# Reading the interface of a minibinder for an ester cyclase

The starting design was a 92-residue helical minibinder against an ester cyclase from Dehalococcoidia. All structures and outcomes here came from computation, not from experiment.

Target sequence: MSLEENKKLVADFFNAMKVADLETLDKITTDDFAFKPMIGEGGLKKEAFMKMIGGVLGAFSDHTNRIDDIVAEGDKVSVRMTVTGVHTGQWGKFAPTGKSFKIAECFFLRIENGRIAEYMGIKDALGQYQQLGILPPNDEIG

Starting binder sequence: MAVIDDVDSPFFKKIYPLAQKIIKDPKSKEAEKAAKEIRKLAKEYAKEEKGTNKALLENALSQDDDYQSAELLLVVLFGNDLFVNAFTFFAQ

Predicted complex (target, then binder):
Amino acid sequence: MSLEENKKLVADFFNAMKVADLETLDKITTDDFAFKPMIGEGGLKKEAFMKMIGGVLGAFSDHTNRIDDIVAEGDKVSVRMTVTGVHTGQWGKFAPTGKSFKIAECFFLRIENGRIAEYMGIKDALGQYQQLGILPPNDEIG
Amino acid sequence: MAVIDDVDSPFFKKIYPLAQKIIKDPKSKEAEKAAKEIRKLAKEYAKEEKGTNKALLENALSQDDDYQSAELLLVVLFGNDLFVNAFTFFAQ
């Protein structure tokens, strides 16, 4: 597939996640799809990943994903993204705070036979939890 | 930062399998024991930390609930890894 087709596939992937379009997510991911940590072994297979996405959208309303940069080379696509949401549902052990967040995320994805095979990335999770009031802000720490 | 940057460190080798036990079966006695052990290990690790990292670890350790504490500890320790969402979601 062309590099432009790979970029479009990845844009479709994030658009499907934004609205929990699980049918599209299933179609555009490989049977052995893995959501992987950046460091270490393991990961989530497709079913567990899709359950997690449902949980994310259950926890956060007004969720937005803005692709700020997208590049492709070989079978890899990298994305820089700005993500927002409002904490209106249960997330982990934490009841909704009603607060909003705005953070940066960056991703690496591997494409295989026109479908997403691997998904991993980084996010500003400390900033997110601080903006939600679950962890203290840096100026209250020191 | 309290981000794990060496998969061969003694601390990573102890913490990572415990986090995996929570994901595998979060309602099990094994997951509950794993959450308690994460808190114990993080408490020892925090003694050697300084500044913002130490304060964040101590804040996470101050939670009464073992799972809340363990979840916050994993956010502090793995906070730059998007995979932290898996630890959070499955810990509930």

Binder helices 4 and 5 lay across a largely hydrophobic patch formed by target F94, L126, Y129, L135, P136 and I141. The following loop made backbone hydrogen bonds with target G121, K123 and A125, and helix 6 met target L44, M52 and W91. Below, residues belong to the binder unless assigned to the target.

## 1. N59E+V75M

N59E+V75M was predicted to be worse than the starting design, the initial running best. In helix 4, E59 still touched target P136, but put a charge beside a nonpolar ring. In helix 5, the longer M75 traded target Y129 for L126, and G79 lost its backbone hydrogen bond to target A125. Either edit could have been responsible.

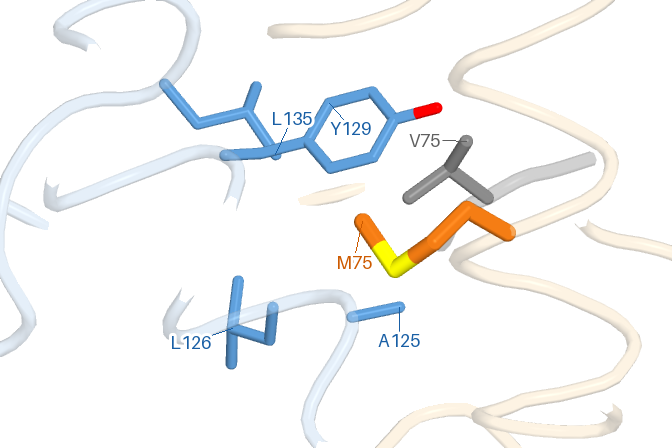
V75M near target A125, L126, Y129 and L135, with the old side chain gray, the new one orange and target residues blue. Here and below, any dashes link polar atoms that lie close in one sampled model; the text follows the consensus of the predictions, so the two can differ.

## 2. N59V+V84E

For N59V+V84E, predicted affinity declined steeply from the running best. The variant could not be placed reliably, leaving no new contacts to read. N59 had touched target P136, while loop residue V84 had only grazed target K123 and A125. Valine's modest helix propensity or the new loop charge may have hurt.

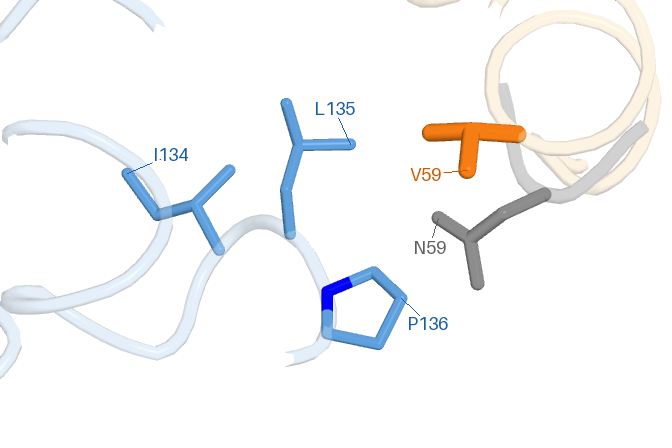
N59V laid onto the earlier design's pose, near target I134, L135 and P136.

## 3. Q68I

Edited by Q68I, the binder was predicted to bind more strongly. In helix 5, I68 gave up glutamine's hydrogen bond to the target K93 backbone but stayed against target K93 and F94. An aliphatic side chain probably suited the lysine's hydrocarbon stem and the aromatic ring better. This variant became the running best.

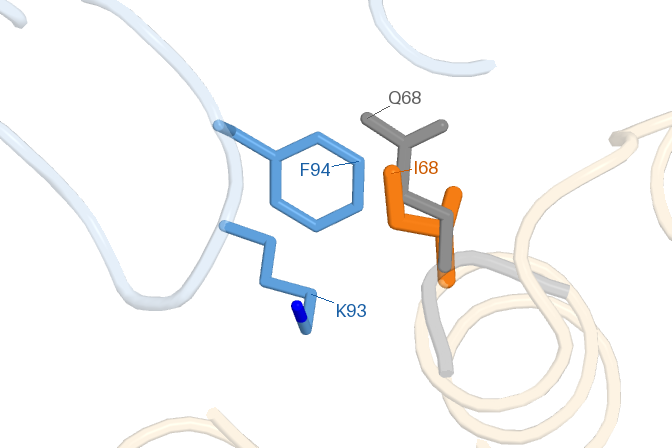
Q68I beside target K93 and F94.

## 4. F12M+E71D+F90Y

Against the running best, F12M+E71D+F90Y was computed to be far worse, with no trustworthy binding pose. F12 had touched target I39, F90 had touched target L44, and E71 had hydrogen-bonded to target Y129. The shorter aspartate might not reach that tyrosine, but the edits could not be separated.

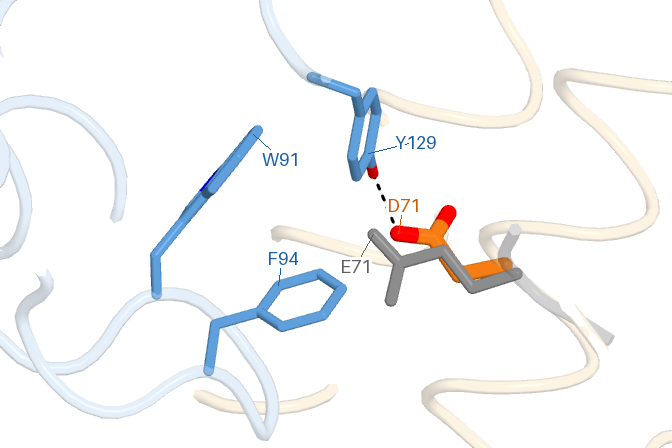
E71D near target W91, F94 and Y129.

## 5. L56K+I68K+T88G

With L56K+I68K+T88G, predicted affinity fell far below the running best, and the binder's placement was uncertain. Lysines replaced hydrophobic side chains facing target L126, P136 and I141 (L56) and target K93 and F94 (I68). Glycine removed the threonine that had met target W91 and Y129. Each was a plausible liability.

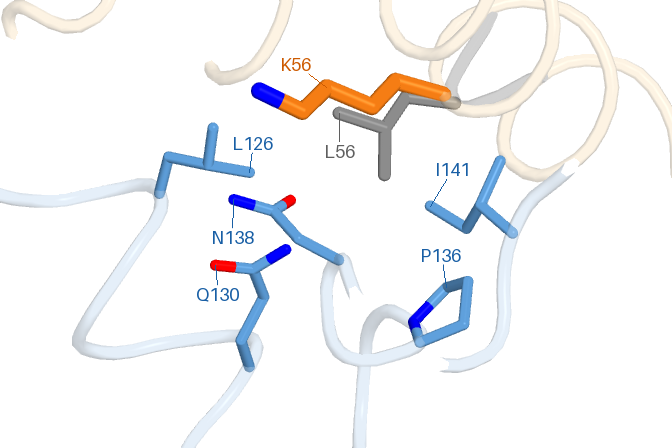
L56K laid onto the earlier design's pose, near target L126, Q130, P136, N138 and I141.

## 6. N59F+N80H+N85G

Carrying N59F+N80H+N85G, the binder was expected to bind more strongly. F59 reached target L135 as well as P136, covering more nonpolar surface. In the loop, H80 exchanged a backbone hydrogen bond with target K123 for contact with I122, and G85 gave up asparagine's contacts with target M52 and K123. The binder settled differently, bringing V75 and V76 against target L135. All three edits entered the running best, with their separate contributions unresolved.

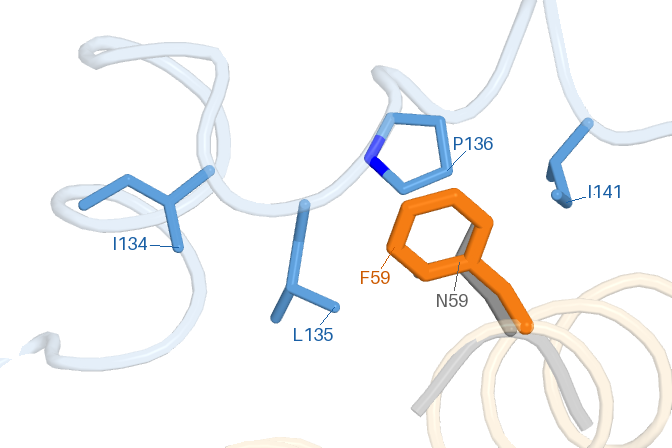
N59F near target I134, L135, P136 and I141.

## 7. F59T+L82F+V84T

F59T+L82F+V84T was predicted to be far worse than the running best. The small T59 lost target L135, and A55 and L56 lost target I141. In the loop, F82 merely kept leucine's contact with target I39, while T84 retained target F35 but lost K36 and P37. Reduced hydrophobic coverage was a likely cause.

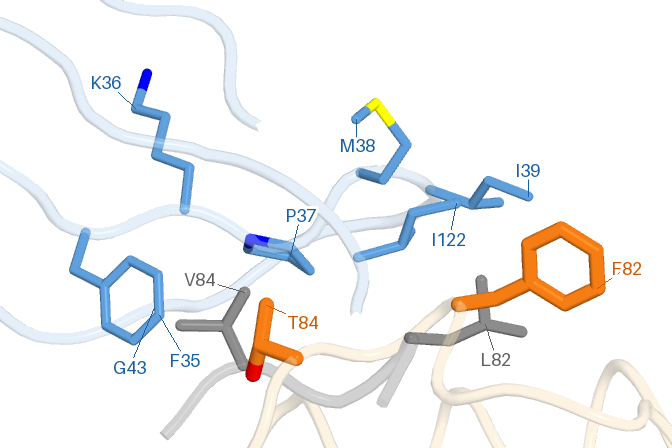
V84T and L82F near target F35, K36, P37, M38, I39, G43 and I122.

## 8. E71Y+L82E

For E71Y+L82E, computed affinity dropped sharply from the running best. Y71 lost glutamate's hold on target F94 and Y129. As the binder repositioned, residue 82 left target I39 for a site lined by target F35, F107 and I122. E82 gained a backbone hydrogen bond with target G121, but its carboxylate lay near target E105, where like charges probably repelled.

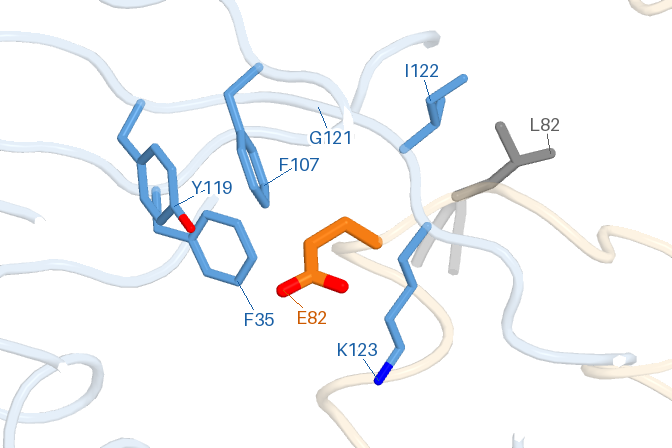
L82E, with the old binder laid onto the new pose, near target F35, F107, Y119, G121, I122 and K123.

## 9. F59M

Edited by F59M, the binder was predicted to bind much less strongly. Methionine kept target P136 but lost L135, as did V76. This single edit showed that a hydrophobic side chain was not sufficient here. The broad, rigid ring apparently covered the patch better than a flexible chain.

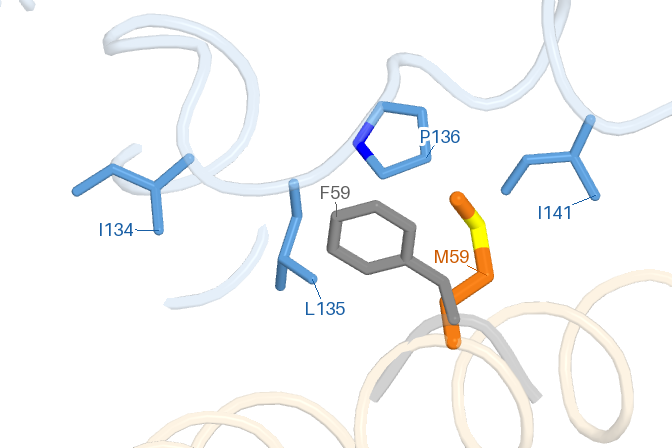
F59M near target I134, L135, P136 and I141.

## 10. Y67R+L72F

Relative to the running best, Y67R+L72F was modelled as far worse. In helix 5, R67 lost tyrosine's contact with target K93, perhaps through charge repulsion. F72 kept target F94, Y129 and L135 and added I134, yet distant Y16 and Q20 lost hydrogen bonds to the target E41 backbone. The larger ring may have disturbed the overall fit.

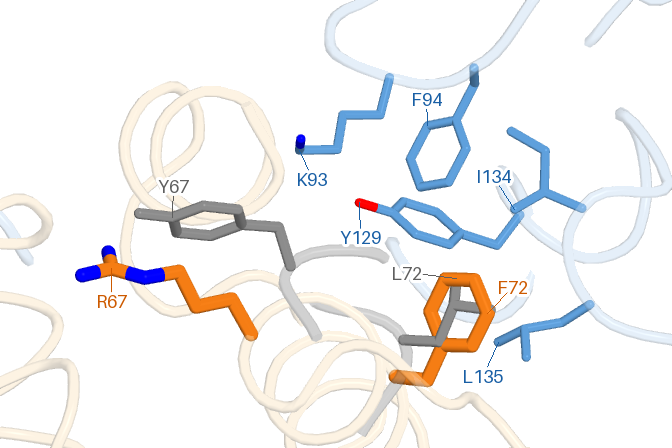
L72F and Y67R near target K93, F94, Y129, I134 and L135.

## 11. L82P

With L82P, predicted affinity stayed about level with the running best. Leucine had rested against target I39, whereas proline only skimmed target P37, M38 and I39. The leucine contact seemed dispensable in this pose, and the edit was not kept at this stage.

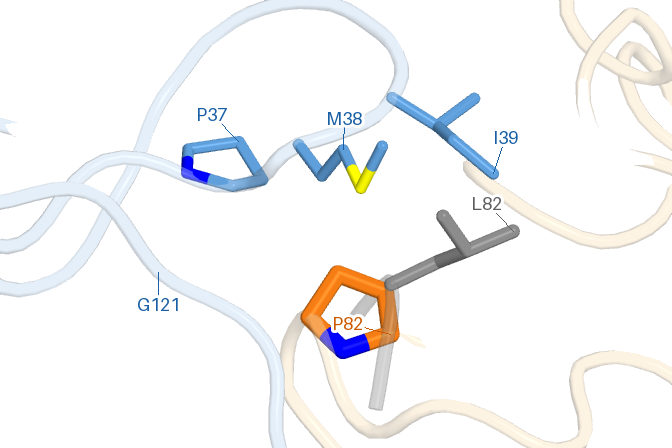
L82P near target P37, M38, I39 and G121.

## 12. I68Y+G85A

Carrying I68Y+G85A, the binder was expected to bind less strongly. Y68 met the same target residues as isoleucine, K93 and F94. A85 touched target K123, where glycine had only brushed target F35. The binder moved, and Y16 lost target G40 and E41. The loop may have favored glycine's flexibility, though the contacts did not establish a cause.

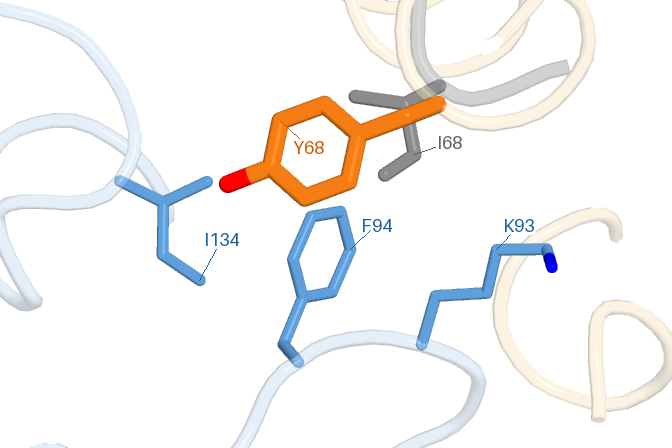
I68Y near target K93, F94 and I134.

## 13. G79P+L82P

G79P+L82P was predicted to be better than the running best and replaced it. P79 preserved the backbone hydrogen bonds with target A125 and L126 and added packing against L126. In a rearranged pose, residue 82 moved from target I39 to F35 and G121, and H80 bonded to the target K123 backbone. Since L82P alone had been neutral, G79P seemed to matter, independently or in partnership, perhaps by stiffening the loop in a useful shape.

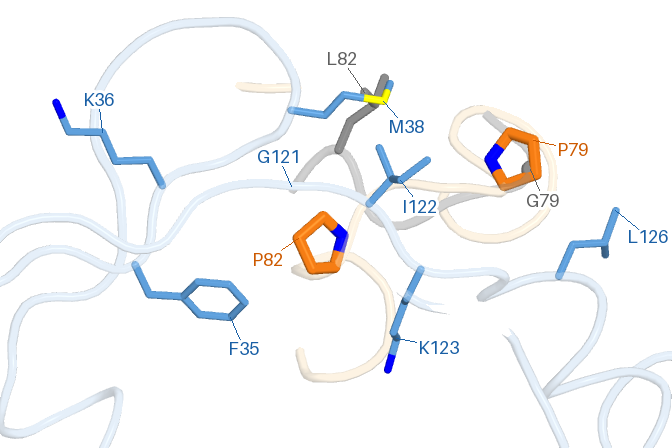
G79P and L82P near target F35, K36, M38, G121, I122, K123 and L126.

## 14. D81W+F83L+F90I

For D81W+F83L+F90I, computed affinity hardly departed from the running best. W81 turned a glancing contact with target P37 into a firmer one, and L83 kept all of phenylalanine's partners except target K36. In helix 6, I90 lost target L44, A48, K51 and M52. Gains and losses may have cancelled, and the edits were not kept.

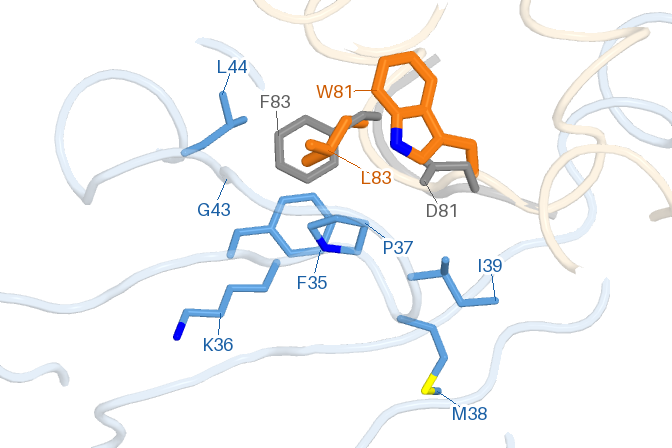
F83L and D81W near target F35, K36, P37, M38, I39, G43 and L44.

## 15. I23L

Edited by I23L, the binder was predicted to bind about as strongly as before. The leucine, in helix 2, no longer made lasting contact with target L44, suggesting that this contact contributed little. I23 stayed.

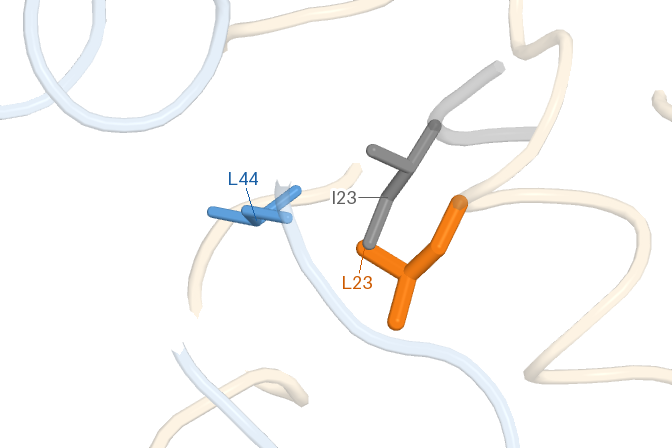
I23L near target L44.

## 16. Y16M+E71Y+L72I

Against the running best, Y16M+E71Y+L72I was computed to be far worse. M16 lost target P37. Y71 touched target K93 and F94 but lacked the hydrogen bond to target Y129, and I72 also left that tyrosine while gaining target I134. Weaker engagement of target Y129 was a plausible explanation.

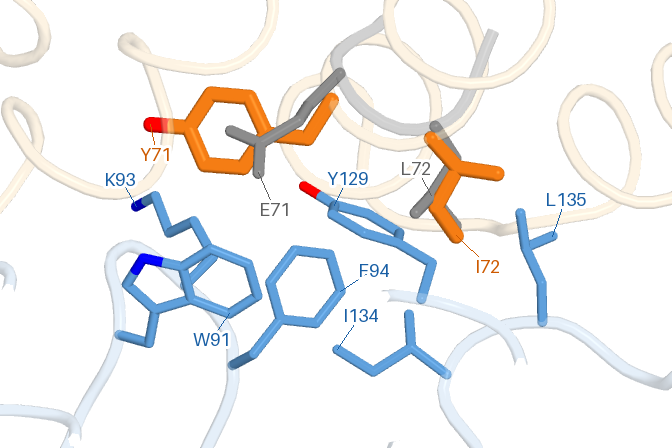
L72I and E71Y near target W91, K93, F94, Y129, I134 and L135.

## 17. Q20D+F59Q

With Q20D+F59Q, predicted affinity declined from the running best. In helix 2, the shorter D20 lost glutamine's hydrogen bond to the target E41 backbone. Q59 kept target P136 but lost L135, as threonine and methionine had. Both losses could have contributed.

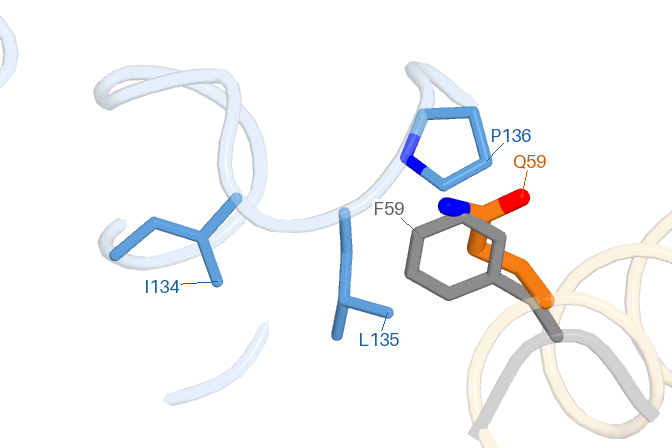
F59Q near target I134, L135 and P136.

## 18. R39K

Carrying R39K, the binder was expected to bind about as strongly as before. Neither side chain at this helix 3 position made sustained contact with the target, and the charge was conserved. The edit was not kept.

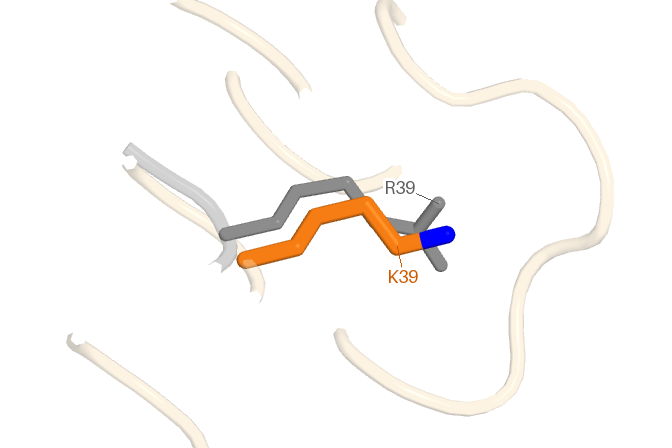
R39K, with no target residue close enough to be drawn.

## What this target wants from a binder

The overall best was variant 13, carrying N59F+Q68I+G79P+N80H+L82P+N85G. It was predicted to bind far more strongly than the starting design, with a confidently modelled interface.

Final binder sequence: MAVIDDVDSPFFKKIYPLAQKIIKDPKSKEAEKAAKEIRKLAKEYAKEEKGTNKALLEFALSQDDDYISAELLLVVLFPHDPFVGAFTFFAQ

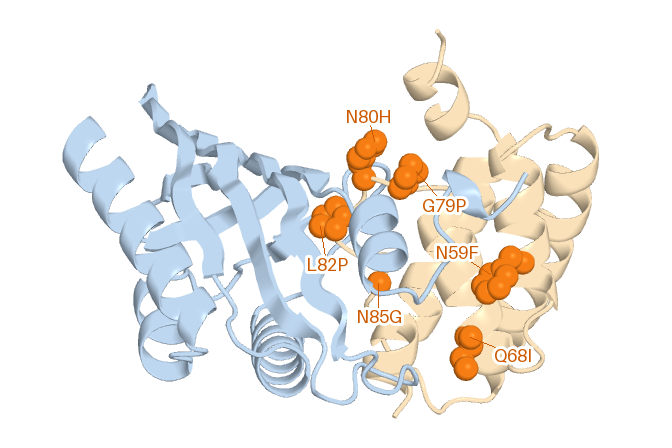
The whole final complex, target pale blue and binder pale orange, with side chains that differ from the start as orange spheres.

The predictions favored well-fitted hydrophobic coverage from helices 4 and 5. The clearest evidence supported phenylalanine at 59, against target L135 and P136, and isoleucine at 68, against target K93 and F94. L56, L72 and V75 completed that surface, while E71 hydrogen-bonded to target Y129. Every variant altering these four fared worse, although always with other edits present.

In the loop, the predictions favored P79 with P82, on a background of H80 and G85, keeping backbone hydrogen bonds to target K123, A125 and L126. F83 and F89 supplied further nonpolar contact, while positions 23, 39, 83 and 90 tolerated conservative or hydrophobic replacements.

The predictions argued against a smaller or more flexible replacement for F59 and, less conclusively, against charges on the hydrophobic patch, an acid near target E105, and loss of the hydrogen bond from E71. Extra bulk or new contacts alone did not ensure stronger predicted binding.